# Antibody Fv mutations against a DPANN toxin-antitoxin repressor

The target was the cytotoxic translational repressor of a toxin-antitoxin stability system from the DPANN group.

Target sequence: MRIFFTKTSEKQISKLNLRFQDKILKTLEKFEIGEKVDLKKLKGKSDEYRIRVGGYRVILSIKDKDFLVTDVGKRENIYLIFL

Starting Fv, with each chain numbered sequentially: VH: EVQLQQSGAELVKPGASVKLSCKASGYTFTDYSMHWVKQRPGRGLEWIGRIVIHLNFIKYNEKFKSKATLTVDKPSSTAYMQLSSLTSEDSAVYYCARIDLDEDEFDEYWGQGTTLTVSS VL: QAVVTQESALTTSPGETVTLTCRSSTGAVIGPDDVNWVQEKPDHLFTGLIGGANNRAPGVPARFSGSLIGNKAALTITGAQTEDEAIYFCALNYGSQEVFGGGTKLTVL

Predicted starting complex, target first:
Amino acid sequence: MRIFFTKTSEKQISKLNLRFQDKILKTLEKFEIGEKVDLKKLKGKSDEYRIRVGGYRVILSIKDKDFLVTDVGKRENIYLIFL
Amino acid sequence: EVQLQQSGAELVKPGASVKLSCKASGYTFTDYSMHWVKQRPGRGLEWIGRIVIHLNFIKYNEKFKSKATLTVDKPSSTAYMQLSSLTSEDSAVYYCARIDLDEDEFDEYWGQGTTLTVSS
Amino acid sequence: QAVVTQESALTTSPGETVTLTCRSSTGAVIGPDDVNWVQEKPDHLFTGLIGGANNRAPGVPARFSGSLIGNKAALTITGAQTEDEAIYFCALNYGSQEVFGGGTKLTVL
């Protein structure tokens, strides 16, 4: 299982405070090796998931049995993606 | 014991490239990020960038984006920084550092530095 | 683009309390995820001290403490010792990059 990033999610992560970048990426490393993370399946979209990392949310979708990080944002802002 | 062992001093000509190394020991290399820092006398410290090793996710200081290239060799637990198109402004001591800041914990380990001299 | 400002030099005496400061030229508030402090001793010996507001690295003496006040971070040495003579850098995370201050040379006489 491998994690990939869209250009959008790479830019979103790269704009964060560097410490938050590290925290998000370390949580994704844990997820990749099967460790427990705060994961939920999203309603209304097939094969989309959310990982909670502090005040941030990481949106992933399944692509060929790999996970594609599509969006990263603050909890308050991530709801705008679903509107 | 965490140790970061950097490669030896380099004397190079302008226009060349150089690849500096940082070998980590005493911890699981891929579990942490690696930072690179430049120090010139009287000019303090400049952050070059950080690589998140496991995911190969790199953030550069915009000043160094076209100068530095960060890579790793996971089997040898070694981080690399290549500096290209060298000028006298690149003469400095370069450090690798493992910096871990969590909400309740902080750790920071530095290599001993590599002196680079660019001279004609 | 932000400039991180520190005192260029401070002098203290053994047993005294000294406070080193660190601020961003933008006037932005410094949060607990934005700052860390590092000590440089001869020759090029760097040791992390404080991360965030007041998280001491392992082995750092309790006389070192950090605090955050608005757009300033402070490193306080309560009961300075002669071995504390060093250069102290703060690093601020500004946007998505680290920016170091110019460093404070602390002399303990």

All structures and outcomes here came from computer prediction, and none was measured at the bench.

## Heavy CDR2 and the tip of light CDR3

Step 1 combined heavy H54Y, heavy K59S and light S96K, and was predicted to impair binding. In the starting template, heavy His54 had hydrogen-bonded to target Glu32, heavy Lys59 had rested on target Leu18, and light Ser96 had bonded to the backbone of target Ser14. The variant had no reliable pose, so the cause was unclear, though a lysine beside target Lys15 could have been repelled.

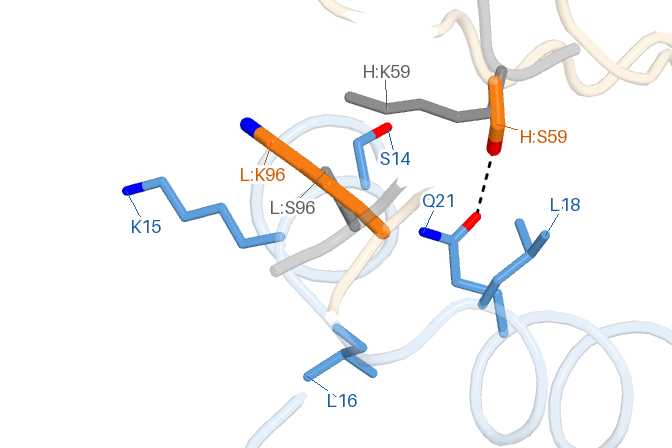
Light S96K and heavy K59S near target Ser14, Lys15 and Leu18, with old side chains gray, new ones orange and target residues blue. These views use one predicted model apiece and draw its polar contacts as dashes; the text follows the consensus of the predictions, so the two can differ.

In step 2, heavy Y32D, heavy H54F and light G95I gave a much poorer predicted binder. Heavy Tyr32 had made no lasting contact, while light Gly95 had grazed target Leu16 through Leu18. Phenylalanine could not replace the histidine's bond to target Glu32, and isoleucine may have strained the light loop, but the model found no dependable placement to check either idea.

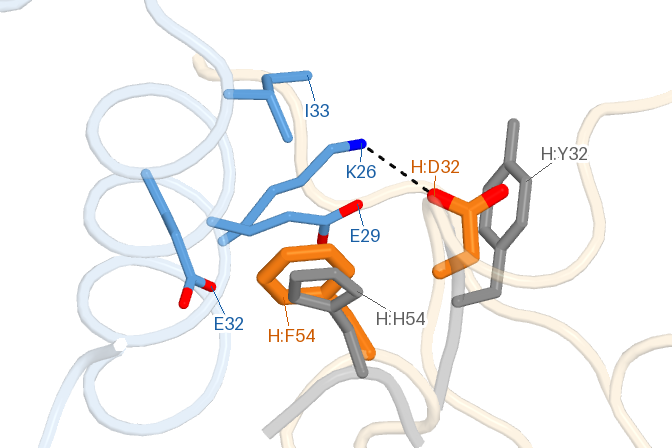
Heavy H54F and Y32D with target Lys26, Glu29, Glu32 and Ile33.

## Around target Asn17, Leu18 and Arg19

Step 3, heavy D102T with light E98D, was computed to be favorable and became the template. Neither residue at heavy 102 touched the target steadily, and the shorter light Asp98 kept both the packing on target Leu18 and the salt bridge to Arg19. Light Gly95 gained a backbone hydrogen bond with target Leu18, while light Asp34 and Ser96 each lost a bond. These exchanges did not clearly explain the gain.

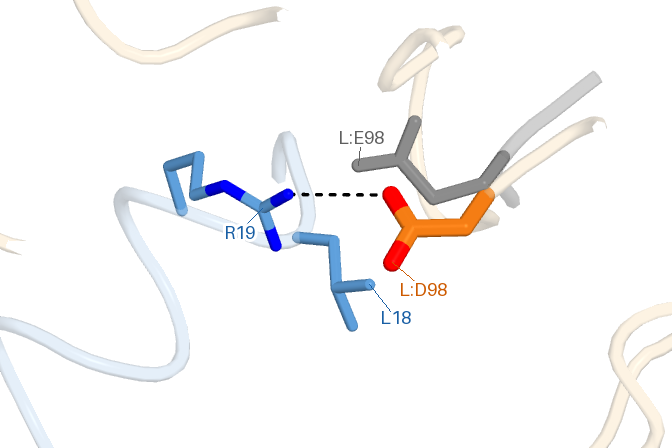
Light E98D beside target Leu18 and Arg19.

Light N93D, alone in step 4, was predicted to impair binding severely. The asparagine in light CDR3 had hydrogen-bonded to target Asn17 and lain against Arg19. The variant could not be placed reliably, but a new carboxylate near light Asp98 may have crowded too much negative charge together.

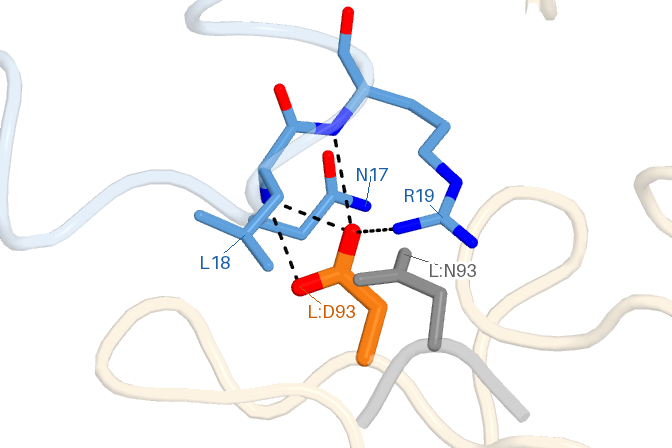
Light N93D with target Asn17, Leu18 and Arg19.

Step 5 tested light G31D and was also computed to be strongly unfavorable. This CDR1 glycine had no consistent target contact, and no convincing complex emerged, so contacts offered no explanation. The loop already carried two aspartates and perhaps tolerated another poorly in this template.

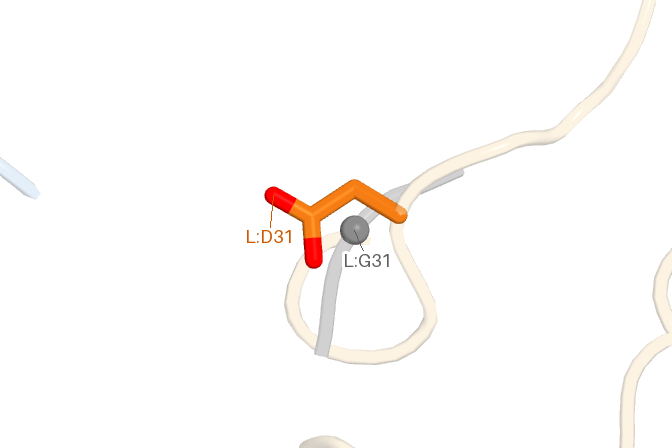
Light G31D laid onto the template's pose, with no target residue close enough to draw.

With light N93E and S96T, step 6 was a far poorer predicted binder whose position on the target was uncertain. Light Ser96 had only skimmed the stretch around target Lys15. The glutamate again replaced the amide bonded to target Asn17 with an acid near light Asp98, echoing step 4, although the threonine could have contributed.

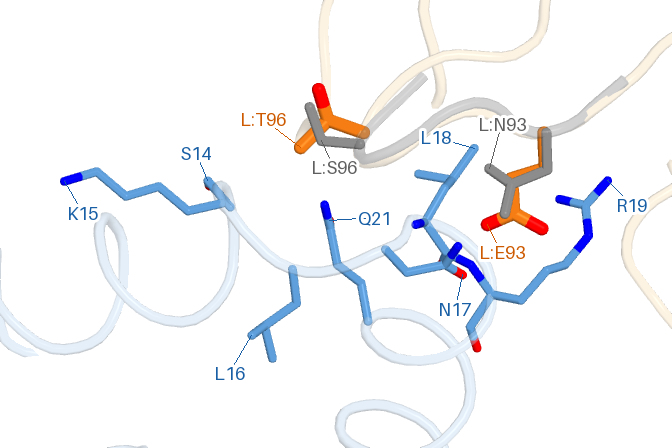
Light N93E and S96T laid onto the template's pose near target Ser14 through Arg19 and Gln21.

## The hydrophobic patch and its charged neighbors

Step 7 brought together heavy L55Y, heavy L101G and light Q97Y, and was predicted to impair binding greatly. Heavy Leu55 had nestled against target Phe5, Leu25 and Glu29, heavy Leu101 had leaned on target Arg19, and light Gln97 had just reached target Leu18. Tyrosine may have been too bulky for the Phe5 patch, and glycine removed a packing side chain, but the pose was too uncertain to assign blame.

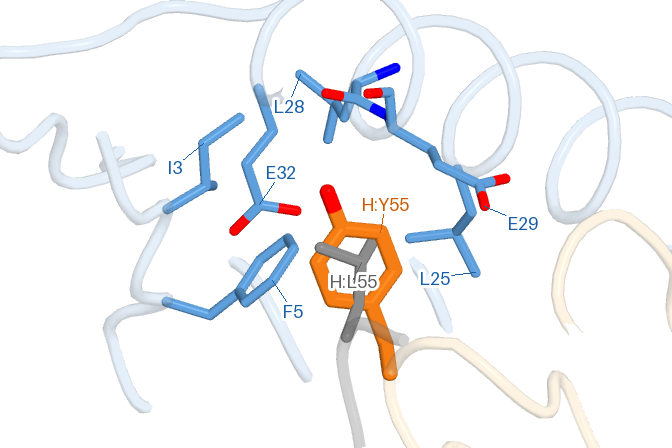
Heavy L55Y among target Ile3, Phe5, Leu25, Leu28, Glu29 and Glu32.

Heavy R50D and light D33I, in step 8, were computed to be highly unfavorable and left no trustworthy pose. Heavy Arg50 had bonded to target Gln21 and formed a salt bridge with Asp22, while light Asp33 had contacted target Arg19 and paired with Lys23. Reversing one charge and erasing the other probably spoiled both pairings.

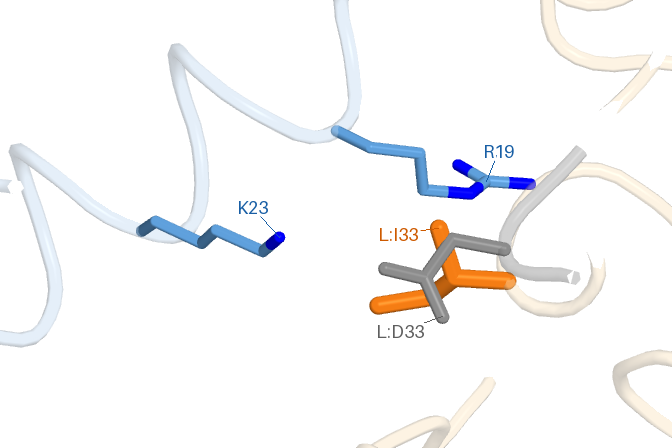
Light D33I laid onto the template's pose beside target Arg19 and Lys23.

## The two CDR3 loops and their surroundings

Step 9 paired heavy L101F with light N93D and produced a much poorer predicted binder, again without a settled pose. Both original residues had touched target Arg19. Since light N93D alone had been very damaging in this template, little could be learned about the phenylalanine.

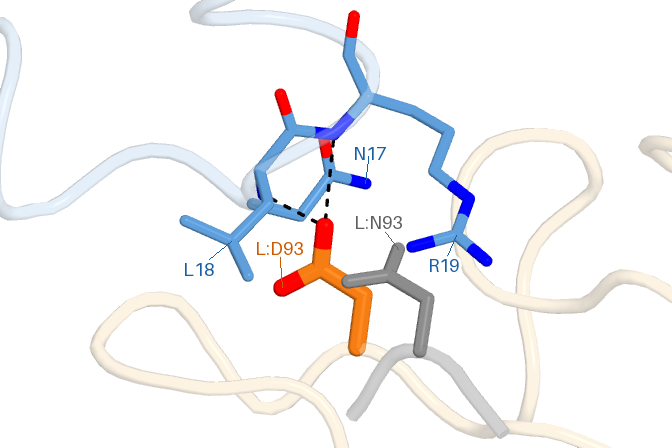
Light N93D near target Asn17, Leu18 and Arg19.

Light D98L, in step 10, was predicted to improve binding and was carried forward. The leucine gave up the salt bridge to target Arg19 and only brushed Leu18. Light Asp33 also lost its pairing with target Lys23, and light Gly95 its backbone bond. However, heavy Leu101 now packed against target Leu18, and heavy Thr102 against Asp22 and Lys23. Removing an acid beside a hydrophobic residue may have let heavy CDR3 settle more closely.

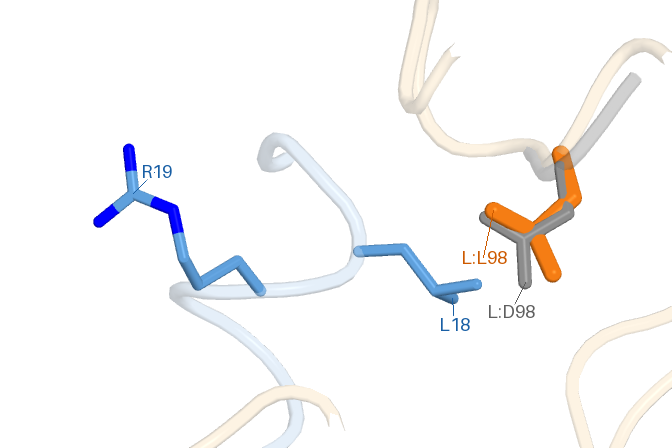
Light D98L next to target Leu18 and Arg19.

Step 11 returned to light N93D, which this time left predicted binding essentially unchanged and was not kept. The aspartate retained the backbone hydrogen bond to target Asn17, packed against Asn17 and Leu18, and accepted bonds from the backbone of Leu18 and Arg19. Only light D98L separated this background from that of step 4, supporting the idea that neighboring acids had been the problem.

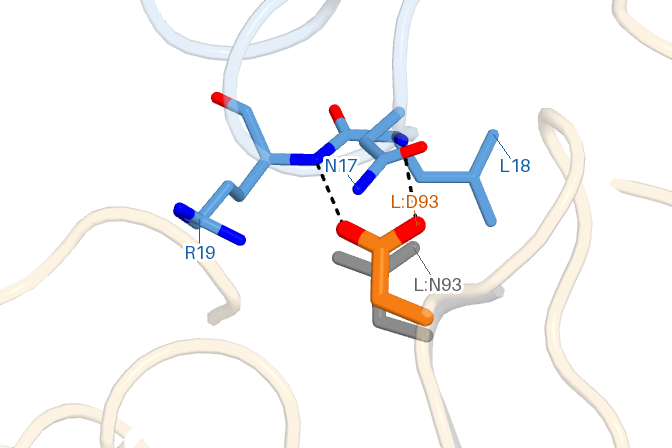
Light N93D alongside target Asn17, Leu18 and Arg19.

In step 12, heavy L101G plus light D34E was computed to be unfavorable. Glycine lost the leucine's contact with target Leu18, and neighboring heavy Thr102 came away from target Asp22 and Lys23. Light Asp34 had formed a salt bridge with target Arg19, whereas the longer glutamate hydrogen-bonded to Asn17 instead. Either change could have accounted for the decline.

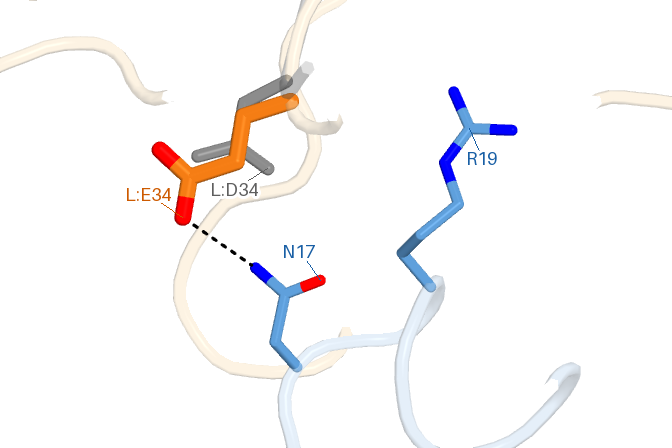
Light D34E with target Asn17 and Arg19.

## The Glu29 edge and the light loops

Step 13, heavy H54S with heavy F57L, was predicted to impair binding sharply. Heavy Phe57 had spanned target Phe5, Glu10, Ile13 and Leu25, and heavy His54 had reached target Glu29 and Glu32. The smaller replacements probably covered this surface poorly, though no reliable pose was available to show it.

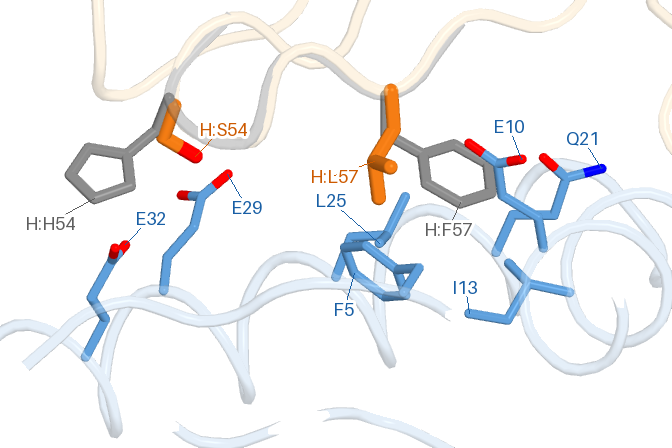
Heavy F57L and H54S laid onto the template's pose near target Phe5, Ile13, Leu25, Glu29 and Glu32.

Heavy D31E, heavy H54R and light G31D made step 14 a better predicted binder and the new template. Heavy Glu31 lost the backbone bond to target Lys26 and only grazed Glu29. Heavy Arg54 gave up the bond to target Glu32 but lay along Glu29 and Ile33, bringing positive charge to an acidic edge. Light Asp31 formed a salt bridge with target Arg19, and heavy Glu103 gained bridges to Arg19 and Lys23. No mutation could be credited alone, but the contrast with step 5 suggested that light G31D depended on its surroundings.

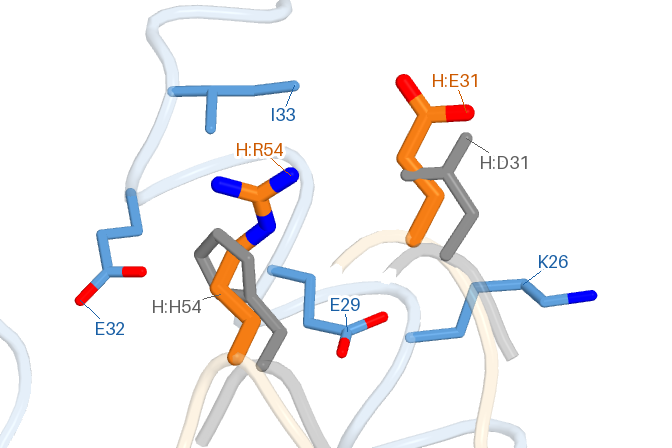
Heavy H54R and D31E with target Lys26, Glu29, Glu32 and Ile33.

Step 15 combined light D33E, S96L and L98I, and was computed to be unfavorable. Light Glu33 traded a backbone bond for salt bridges with target Arg19 and Lys23, while heavy Glu103 lost those same partners, suggesting competition. Light Leu96 still touched target Lys15 and light Ile98 packed on target Leu18, but light Asn93 lost its backbone bond to target Asn17.

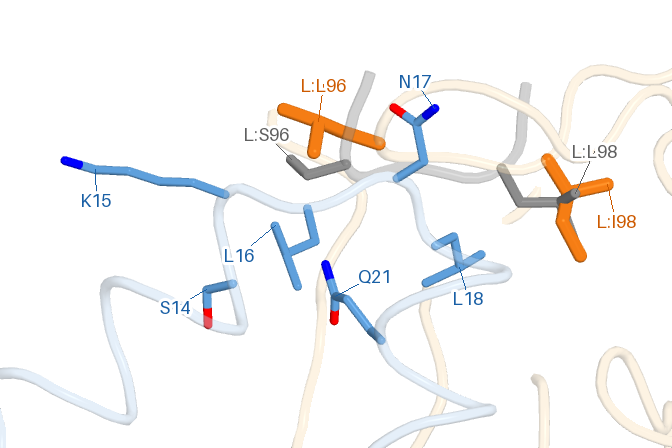
Light S96L and L98I near target Ser14 through Leu18 and Gln21.

## What the target favored

The step 14 design was the best overall and a far better predicted binder than the start. It carried heavy D31E, H54R and D102T with light G31D and E98L.

Final sequence: VH: EVQLQQSGAELVKPGASVKLSCKASGYTFTEYSMHWVKQRPGRGLEWIGRIVIRLNFIKYNEKFKSKATLTVDKPSSTAYMQLSSLTSEDSAVYYCARIDLTEDEFDEYWGQGTTLTVSS VL: QAVVTQESALTTSPGETVTLTCRSSTGAVIDPDDVNWVQEKPDHLFTGLIGGANNRAPGVPARFSGSLIGNKAALTITGAQTEDEAIYFCALNYGSQLVFGGGTKLTVL

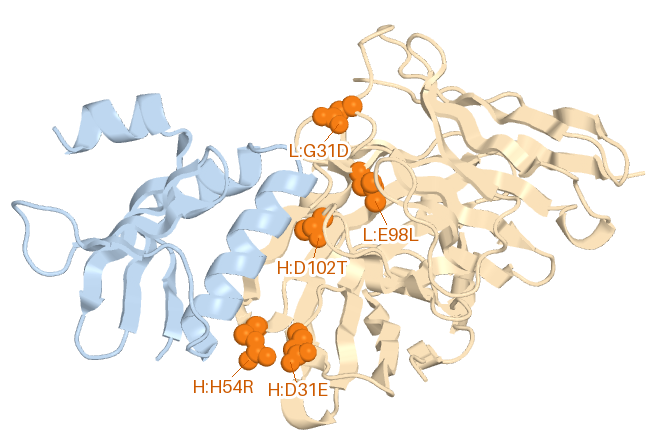
The whole final complex, with the target pale blue, the binder pale orange and side chains that differ from the start as orange spheres.

The predictions favored hydrophobic cover in two places: heavy Val52, Leu55 and Phe57 over the target's Phe5, Ile13 and Leu25 patch, and heavy Trp47, Lys59 and Leu101 around target Leu18. They also favored matched charges. Heavy Arg50 paired with target Asp22, and heavy Arg54 lay beside target Glu29. Light Asp31 and Asp34 with heavy Asp100 and Glu103 served the basic target residues Arg19, Lys23 and Lys26, while light Asn93 held target Asn17.

The clearest prediction was a preference for leucine over aspartate at light 98, even at the cost of a salt bridge. The predictions argued against acids at both light 93 and 98. More tentatively, because those mutations came in groups, they disfavored shrinking heavy Phe57 or Leu101, enlarging heavy Leu55, reversing the charge of heavy Arg50, and lengthening light Asp33 or Asp34.